Mutating a nanobody against a Chloroflexota thiamine-phosphate synthase

The surface covered by the nanobody consisted of largely nonpolar loops beside the start of a lysine-bearing helix, with other charged side chains around the rim. It belonged to thiamine-phosphate synthase from Chloroflexota, and the sequence used may represent one domain of the protein. All structures and binding effects described here were computed, and would need to be confirmed by experiment.

Target sequence: MKIQGIYLIIDPTLTNNRSIFDIASWALSGGVSVIQYRDKISDRSEFLENSFQLKEICDSAEIPFIVNDAVDVALLTNSYGVHLGQSDLPIDYARQILSSDQIVGLSNDGMEQAKESEHKGSDYVAVGAVFPTRSLGKSSRIPVGLKKLEQIVNRMLIPVVAIGGISEDNLYDVRKTGVASACIVSDITLSESPENKVKNLRKIWFDY

Starting nanobody (VHH) sequence: EVQLVESGGGLVQAGGSLRLSCVASGIGSSLDDMAWYRQPPGNERDWVATIIRSSILYADSVKGRFTVSRDNAKNTLYLQMNSLEPEDTATYYCWDIYDEIWGQGTLVTVSS

Here is the predicted structure of the unmutated complex.
């Protein structure tokens, strides 16, 4: 298994009133390559229970399952790995908790952070937001852009995952930067057919 | 060093049009990843539009009225503003995403 291709984050706030399990199953039927679970609203016991179910779904399709933030849940579910932000548990401490086989990804918004993440032993770096998104917060926040992303790809010796504002309309340009993976959220999870959306995204990704 | 110079601002009646220009200069300058922002009087700088390679995105408030384009031979980014409204009154800035450089701004005033 590798961090590559179409990388989906499932978020219970972005489901268009559908279950996270149905969205995961549809995306897997469409051929998504990685699934991360990100849940900032459920309590910890619900997050753990959902993580077990999502892991079972991903395991049946032989697709990596990544837990966001919660290193303890990643250990308990024996997920493929954990994804951490810059204000989350530092990677050295996460490594003390995780099994040696579990991978760690880190979020970065530029070259300086990406270099530091690689130096600290991250297994992959996520770089974003590439395009403007609501996740940027205030309207004055500035995206990373493709030129900076491309420079980061050229510098890194570990996989780079592009994230932030990626959709069917811009995936081709993201692919051209040489990233290992493109992380797509609402374009898939809010689609009327997540399965068909992922199939379309895969055509763009592999027809490159 | 990369520099950006905006021009084309001025006074226009509501319903009118203006075209803003942003000329990039300096060694290593390019228009690959650019944005337009605006700062209304007494307010924070707001995002208007972004052009990243072939991808163009607009704020909801300007979608359908404003168009971003570039002319790489002239190293110039354009913002075509149609159907202007008084709330479009602002100082408009171009932004070079890669080099992290703002232009000096050009004032647009839309009278009712």
């Amino acid at each position: 298994m590798k961090i590559q291709g179409i990388y989906l984050i499932i978020d219970p706030t972005l489901t268009n009133n559908r279950s996270i399990f149905d969205i995961a199953s549809w995306a897997l039927s469409g051929g998504v390559s990685v699934i991360q679970y990100r849940d900032k609203i459920s309590d910890r016991s619900e997050f753990l229970e959902n993580s077990f179910q999502l892991k079972e779904i991903c395991d049946s399709a032989e697709i990596p399952f990544i837990v966001n933030d919660a290193v303890d849940v990643a250990l308990l579910t024996n997920s493929y790995g954990v994804h951490l932000g810059q204000s989350d548990l530092p990677i050295d401490y996460a490594r003390q908790i995780l099994s040696s086989d579990q991978i760690v990804g880190l979020s970065n918004d530029g070259m300086e952070q990406a270099k530091e993440s690689e130096h600290k032993g991250s297994d992959y770096v996520a770089v974003g937001a590439v395009f403007p998104t609501r996740s940027l917060g205030k309207s004055s926040r500035i995206p990373v852009g493709l030129k900076k992303l491309e420079q980061i790809v050229n510098r890194m010796l570990i996989p780079v995952v592009a994230i932030g504002g990626i959709s069917e309309d811009n995936l081709y340009d993201v692919r051209k930067t040489g990233v290992a993976s493109a992380c797509i959220v609402s374009d898939i999870t809010l689609s009327e057919s997540p399965e068909n959306k992922v199939k379309n995204l895969r055509k763009i990704w592999f027809d490159y | 060093e990369v520099q950006l110079v905006e021009s084309g601002g001025g006074l226009v009646q509501a319903g009118g049009s203006l075209r803003l220009s942003c000329v990039a200069s300096g060694i290593g300058s390019s228009l690959d990843d650019m944005a337009w922002y605006r700062q209304p009087p007494g307010n924070e700088r707001d995002w208007v539009a972004t052009i990243i390679r072939s991808s163009i995105l607009y704020a909801d408030s300007v979608k359908g009225r404003f168009t971003v384009s570039r002319d790489n031979a002239k190293n110039t980014l354009y913002l075509q503003m149609n159907s202007l409204e008084p709330e479009d009154t602002a100082t408009y800035y171009c932004w070079d995403i890669y080099d992290e450089i703002w232009g000096q701004g050009t004032l647009v005033t839309v009278s009712s």

Residues were numbered sequentially along each chain, not by an antibody scheme. In the starting model, the nanobody's CDR2 lay against target F131, P132 and L146, its CDR1 met G145 through K147, and its CDR3 reached I142, P143, K147, K148 and Q151. A script chose the mutations and applied them to the best design so far, called the template.

Design 1. The L57H mutant was predicted to bind the target more avidly than the template. In CDR2, L57 had touched only target P132, whereas histidine lay against both P132 and F131. A flat imidazole ring can pair well with proline and aromatic rings, which may explain the gain. The salt bridge from binder R53 to target E150 disappeared, yet the design still came out ahead. L57H was carried forward.

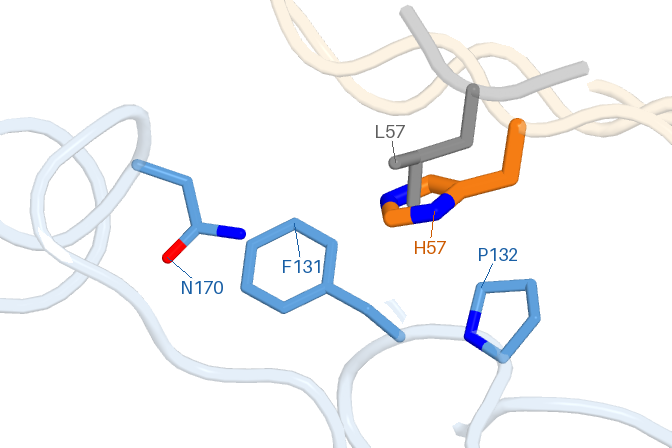
L57H near target F131, P132 and N170, with the old side chain in gray, the new one in orange and target residues in blue. Each close-up shows one of several predicted models, with close polar atoms joined by dashes; only those that persist from model to model count as bonds in the text.

Design 2. In silico, the I52F variant's affinity fell far below the template's. I52, in CDR2, had nestled among target F131, P143, G145 and L146. With phenylalanine there, no reliable binding pose emerged, so the new contacts could not be read. The ring may have been too bulky for the space, despite being suitably nonpolar. I52 was retained.

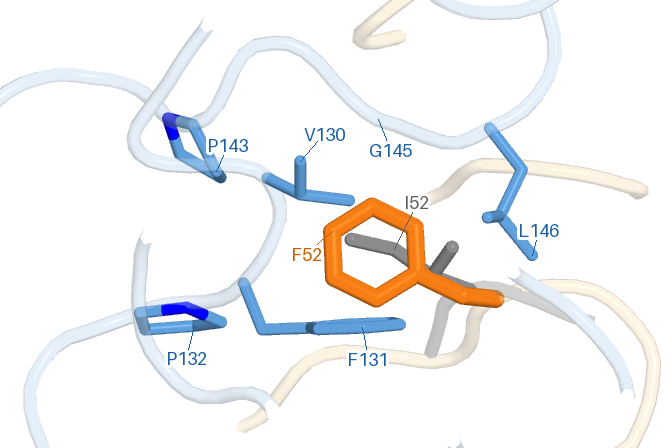
I52F among target F131, P143, G145 and L146.

Design 3. According to the prediction, the D33Y variant bound much worse than the template. D33, in CDR1, had rested on target G145 and hydrogen-bonded to the backbone of L146 and K147. Backbone NH groups at the start of a helix lack partners within it and welcome a carboxylate. Tyrosine removed that charge and added bulk, either of which could explain why the complex could not be modelled with confidence. The mutation was dropped.

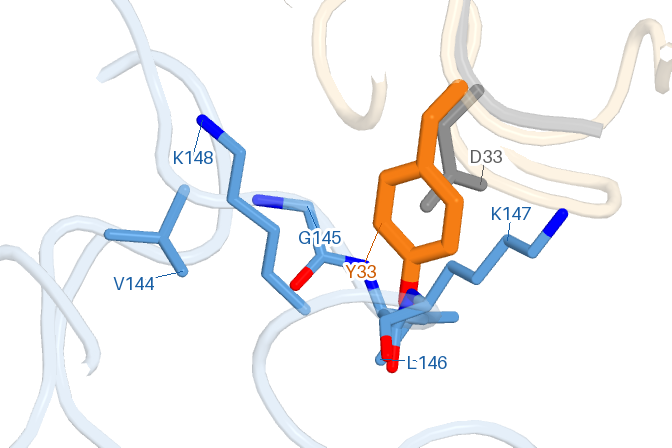
D33Y laid onto the template's pose, beside target G145, L146 and K147.

Design 4. Per the calculation, I97L appeared to be roughly neutral for binding. At this CDR3 position, both isoleucine and leucine touched target P143 and made a backbone hydrogen bond to K148. The isomers are alike in size and hydrophobicity, and their different branching seemed to matter little here. The template kept I97.

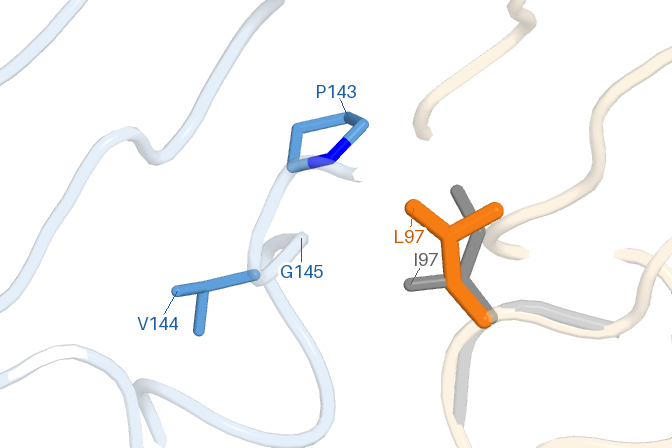
I97L next to target P143, V144 and G145.

Design 5. Under I52V, predicted binding to the target was far worse. Valine preserved the CDR2 contacts with target F131, G145 and L146 but no longer reached P143. Being one carbon shorter than isoleucine, it probably left a gap in the nonpolar packing. The template was unchanged.

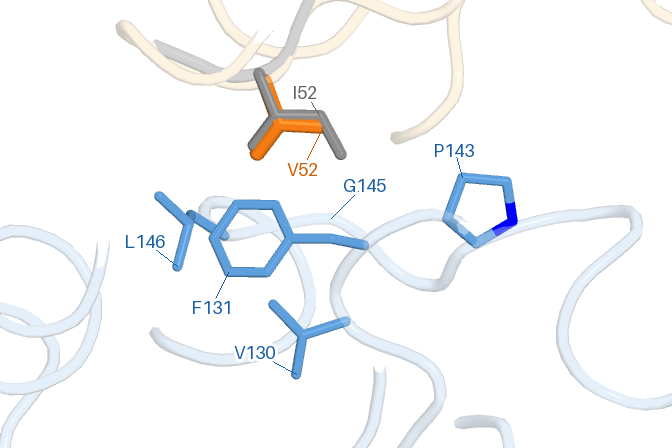
I52V with target F131, P143, G145 and L146.

Design 6. The I52L mutant was expected to bind less avidly than the template. Like valine, leucine touched target F131, G145 and L146 and missed P143. Elsewhere, binder R53 regained its salt bridge with target E150, and the backbone of binder S54 hydrogen-bonded to target D173, but these did not make up the difference. Since leucine matches isoleucine in size, shape seemed to matter as well as volume. I52L was not kept.

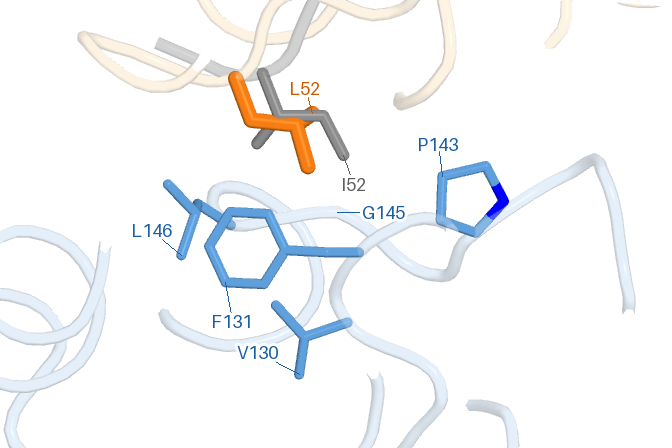
I52L amid target V130, F131, P143, G145 and L146.

Design 7. In silico, the D33E variant's affinity improved over the template's. Glutamate kept aspartate's hydrogen bonds to the backbone of target L146 and K147, and extended its packing from G145 to both of those residues. Nearby in CDR1, S30 gained a hydrogen bond to target K147, and D32 settled against the same lysine and formed a salt bridge with it.

There were losses too: binder I52 left target G145, and the hydrogen bonds from binder S54 to target D173 and from binder I97 to target K148 disappeared. The longer side chain plausibly let CDR1 sit better around K147 while still capping the helix. D33E joined L57H in the template.

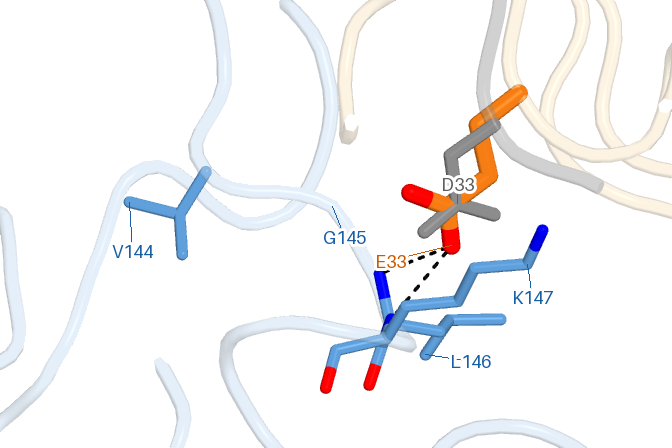
D33E beside target V144, G145, L146 and K147.

Design 8. According to the prediction, the E100G variant bound worse than the template. E100, in CDR3, had lain against target K148 and formed a salt bridge with it, while glycine made no lasting contact. A new contact between framework Y37 and target I142 did not compensate. Loss of the charge pair was the simplest explanation, though glycine may also have loosened the loop. E100 stayed.

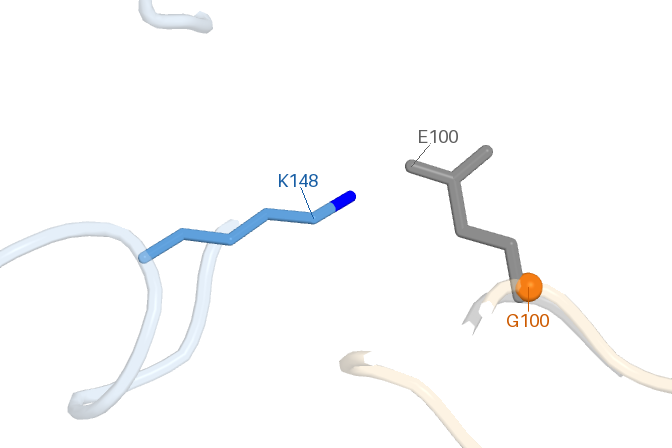
E100G opposite target K148.

Design 9. Per the calculation, I97E appeared to compromise binding severely. In the current template, CDR3 residue I97 only grazed target P143, V144 and K148, and the glutamate variant gave no dependable pose. Such light contacts did not by themselves explain so large a drop. Since leucine had been tolerated, one possibility was the cost of shielding a charge from water beside a nonpolar loop. The mutation was discarded.

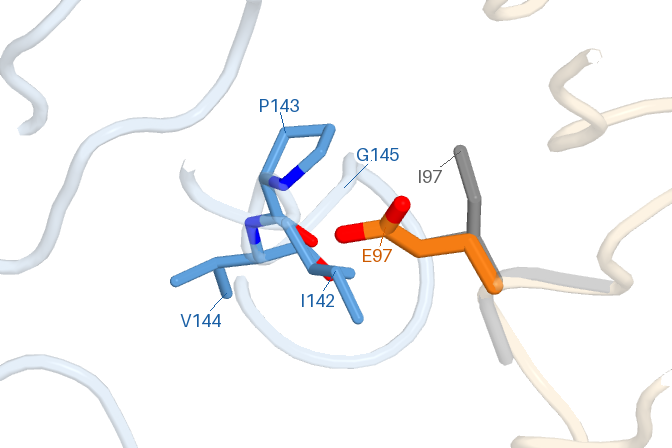
I97E placed on the template's pose, near target I142, P143, V144 and G145.

Design 10. Under T50V/Y98F, modelled binding to the target was better. In CDR2, valine touched target P132 as threonine had, with a methyl group in place of the hydroxyl. In CDR3, phenylalanine kept tyrosine's packing against target K147, K148 and Q151 but gave up the hydrogen bond to Q151. Binder R53 also lost a contact with target D173.

No new contact accounted for the gain. Each mutation removed a hydroxyl, which may have made the surfaces easier to bury against the proline ring and the hydrocarbon stems of the lysines. Neither was tested alone, so the credit could not be divided. Both entered the template.

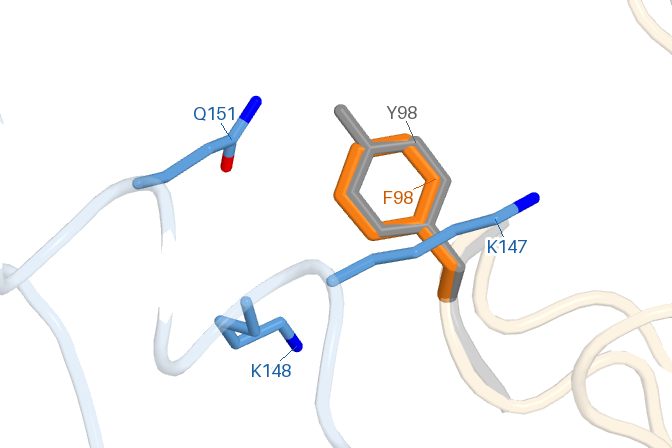
Y98F against target K147, K148 and Q151.

Design 11. The R53E mutant was predicted to bind about as well as the template. R53, in CDR2, had leaned on target L146 with its positive charge close to that of target K176. Glutamate kept the L146 contact and removed that pairing of like charges. The target's acidic E150 and D173 were also in the area, so this mixed rim may have offered little advantage to either charge. The template kept R53.

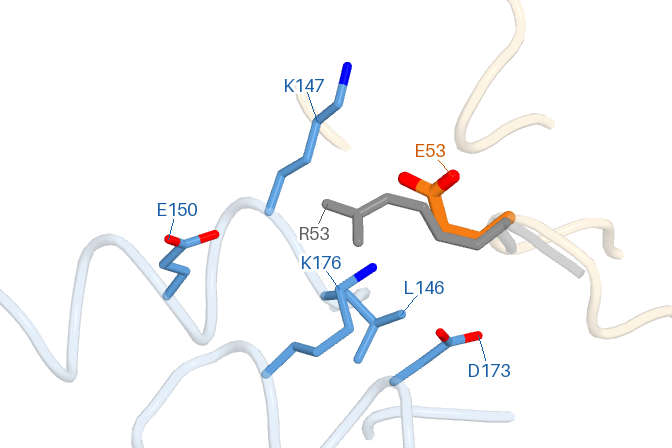
R53E with target L146, E150, D173 and K176.

Design 12. In silico, the I52N variant's affinity declined relative to the template's. Where isoleucine had touched target F131, P143 and L146, asparagine touched only F131. Binder S30 and D32 also lost their hold on target K147, although binder R53 recovered its salt bridge with target E150. A polar amide was probably a poor filler for this nonpolar space, and the disturbance appeared to extend to CDR1. I52N was set aside.

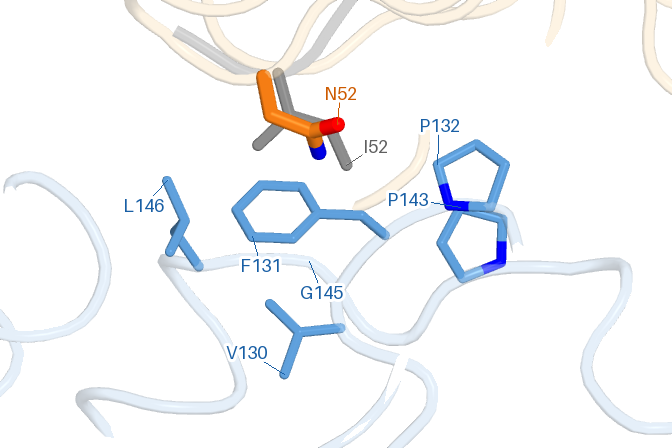
I52N near target F131, P143 and L146.

Design 13. According to the prediction, I52V, now made on the updated template, again bound worse. Valine held on to target F131 and L146 and once more fell short of P143. The penalty was smaller than in design 5, perhaps because the intervening mutations helped support the interface. Isoleucine remained in place.

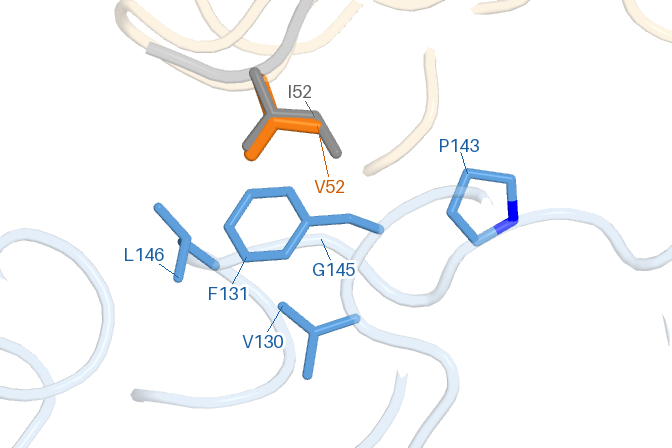
I52V alongside target F131, P143 and L146.

Design 14. Per the calculation, I52Y/S55N appeared to weaken binding greatly. Both positions lay in CDR2, where I52 had contacted target F131, P143 and L146, and S55 had touched F131. The double mutant could not be placed reliably on the target. Crowding by tyrosine would agree with the I52F result, but a contribution from S55N could not be excluded. Neither mutation was kept.

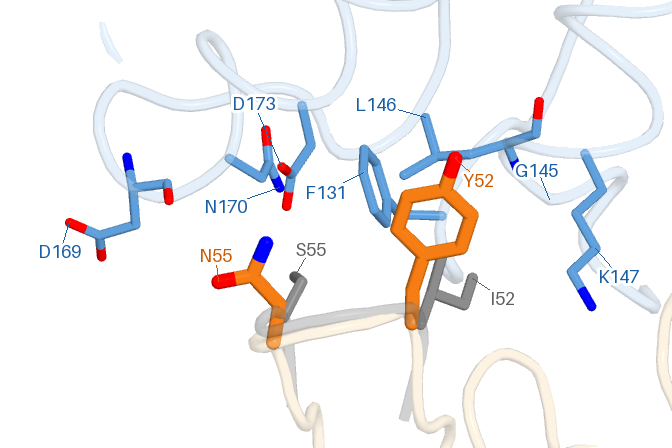
I52Y/S55N overlaid on the template's pose, with target F131, G145, L146 and D173.

Design 15. Under V50M/I52L, predicted binding to the target was worse. Methionine kept valine's contact with target P132 and also reached P143, while leucine lost P143 and L146 and retained only F131. Binder S55 came away from target F131, and binder I97 from target P143. The R53 salt bridge to target E150 and the S54 backbone hydrogen bond to target D173 returned, as in design 6.

Reaching P143 from position 50 did not appear to replace isoleucine's fit. I52L had already been unfavorable alone, so the effect of V50M itself remained uncertain. The template was unchanged.

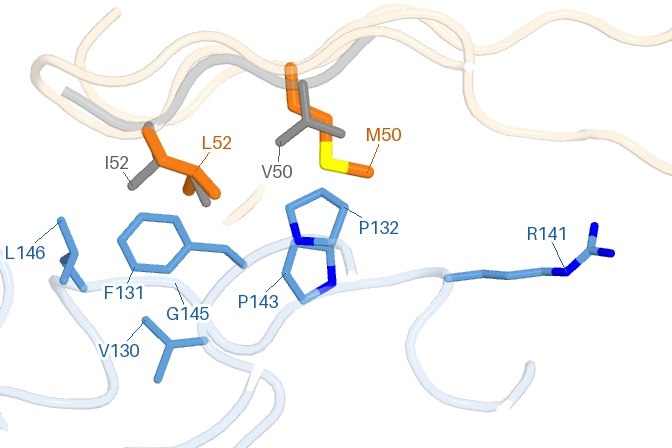
V50M/I52L with target F131, P132, P143 and L146.

The best design overall was design 10, carrying D33E/T50V/L57H/Y98F. It was predicted to bind far better than the starting nanobody, and its interface was modelled with confidence.

Final nanobody sequence: EVQLVESGGGLVQAGGSLRLSCVASGIGSSLDEMAWYRQPPGNERDWVAVIIRSSIHYADSVKGRFTVSRDNAKNTLYLQMNSLEPEDTATYYCWDIFDEIWGQGTLVTVSS

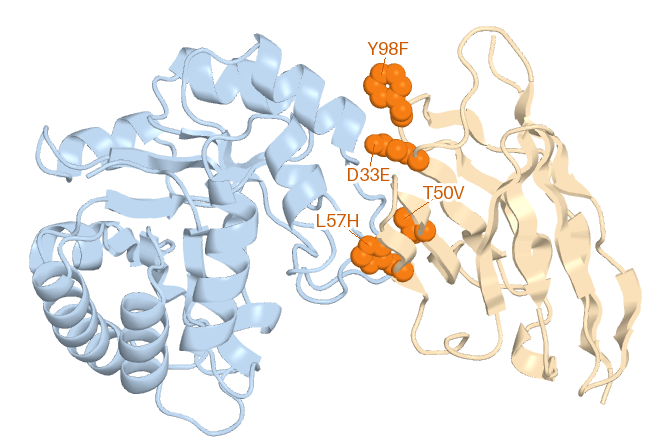
The whole final complex, with the target in pale blue, the binder in pale orange and the side chains that differ from the start as orange spheres.

The predictions favored a closely fitted nonpolar center with acidic groups directed at the start of the target's helix. Binder position 52 did best with isoleucine, which spanned target F131, P143 and L146. Every replacement that could be posed lost P143. At binder position 33, a carboxylate suited the backbone of target L146 and K147, and glutamate did better than aspartate. Binder E100 was worth keeping opposite target K148, while S30 and D32 engaged target K147.

Around this center, the models preferred histidine to leucine at binder position 57, against target F131 and P132. They also favored, as a pair, valine at 50 against P132 and phenylalanine at 98 along K147, K148 and Q151. Binder position 97 accepted isoleucine or leucine, and 53 accepted arginine or glutamate. Contacts from binder Y37 and W95 to target I142, W47 to P132, D46 to R134 and S54 to D173 were present in the final model, but those positions were never mutated.

The predictions argued against aromatic, shorter, polar or differently branched side chains at binder position 52, tyrosine at 33, glutamate at 97 and glycine at 100. They also gave no support to trading central packing for a salt bridge at the rim, since the pairing of binder R53 with target E150 repeatedly returned in designs expected to bind less well.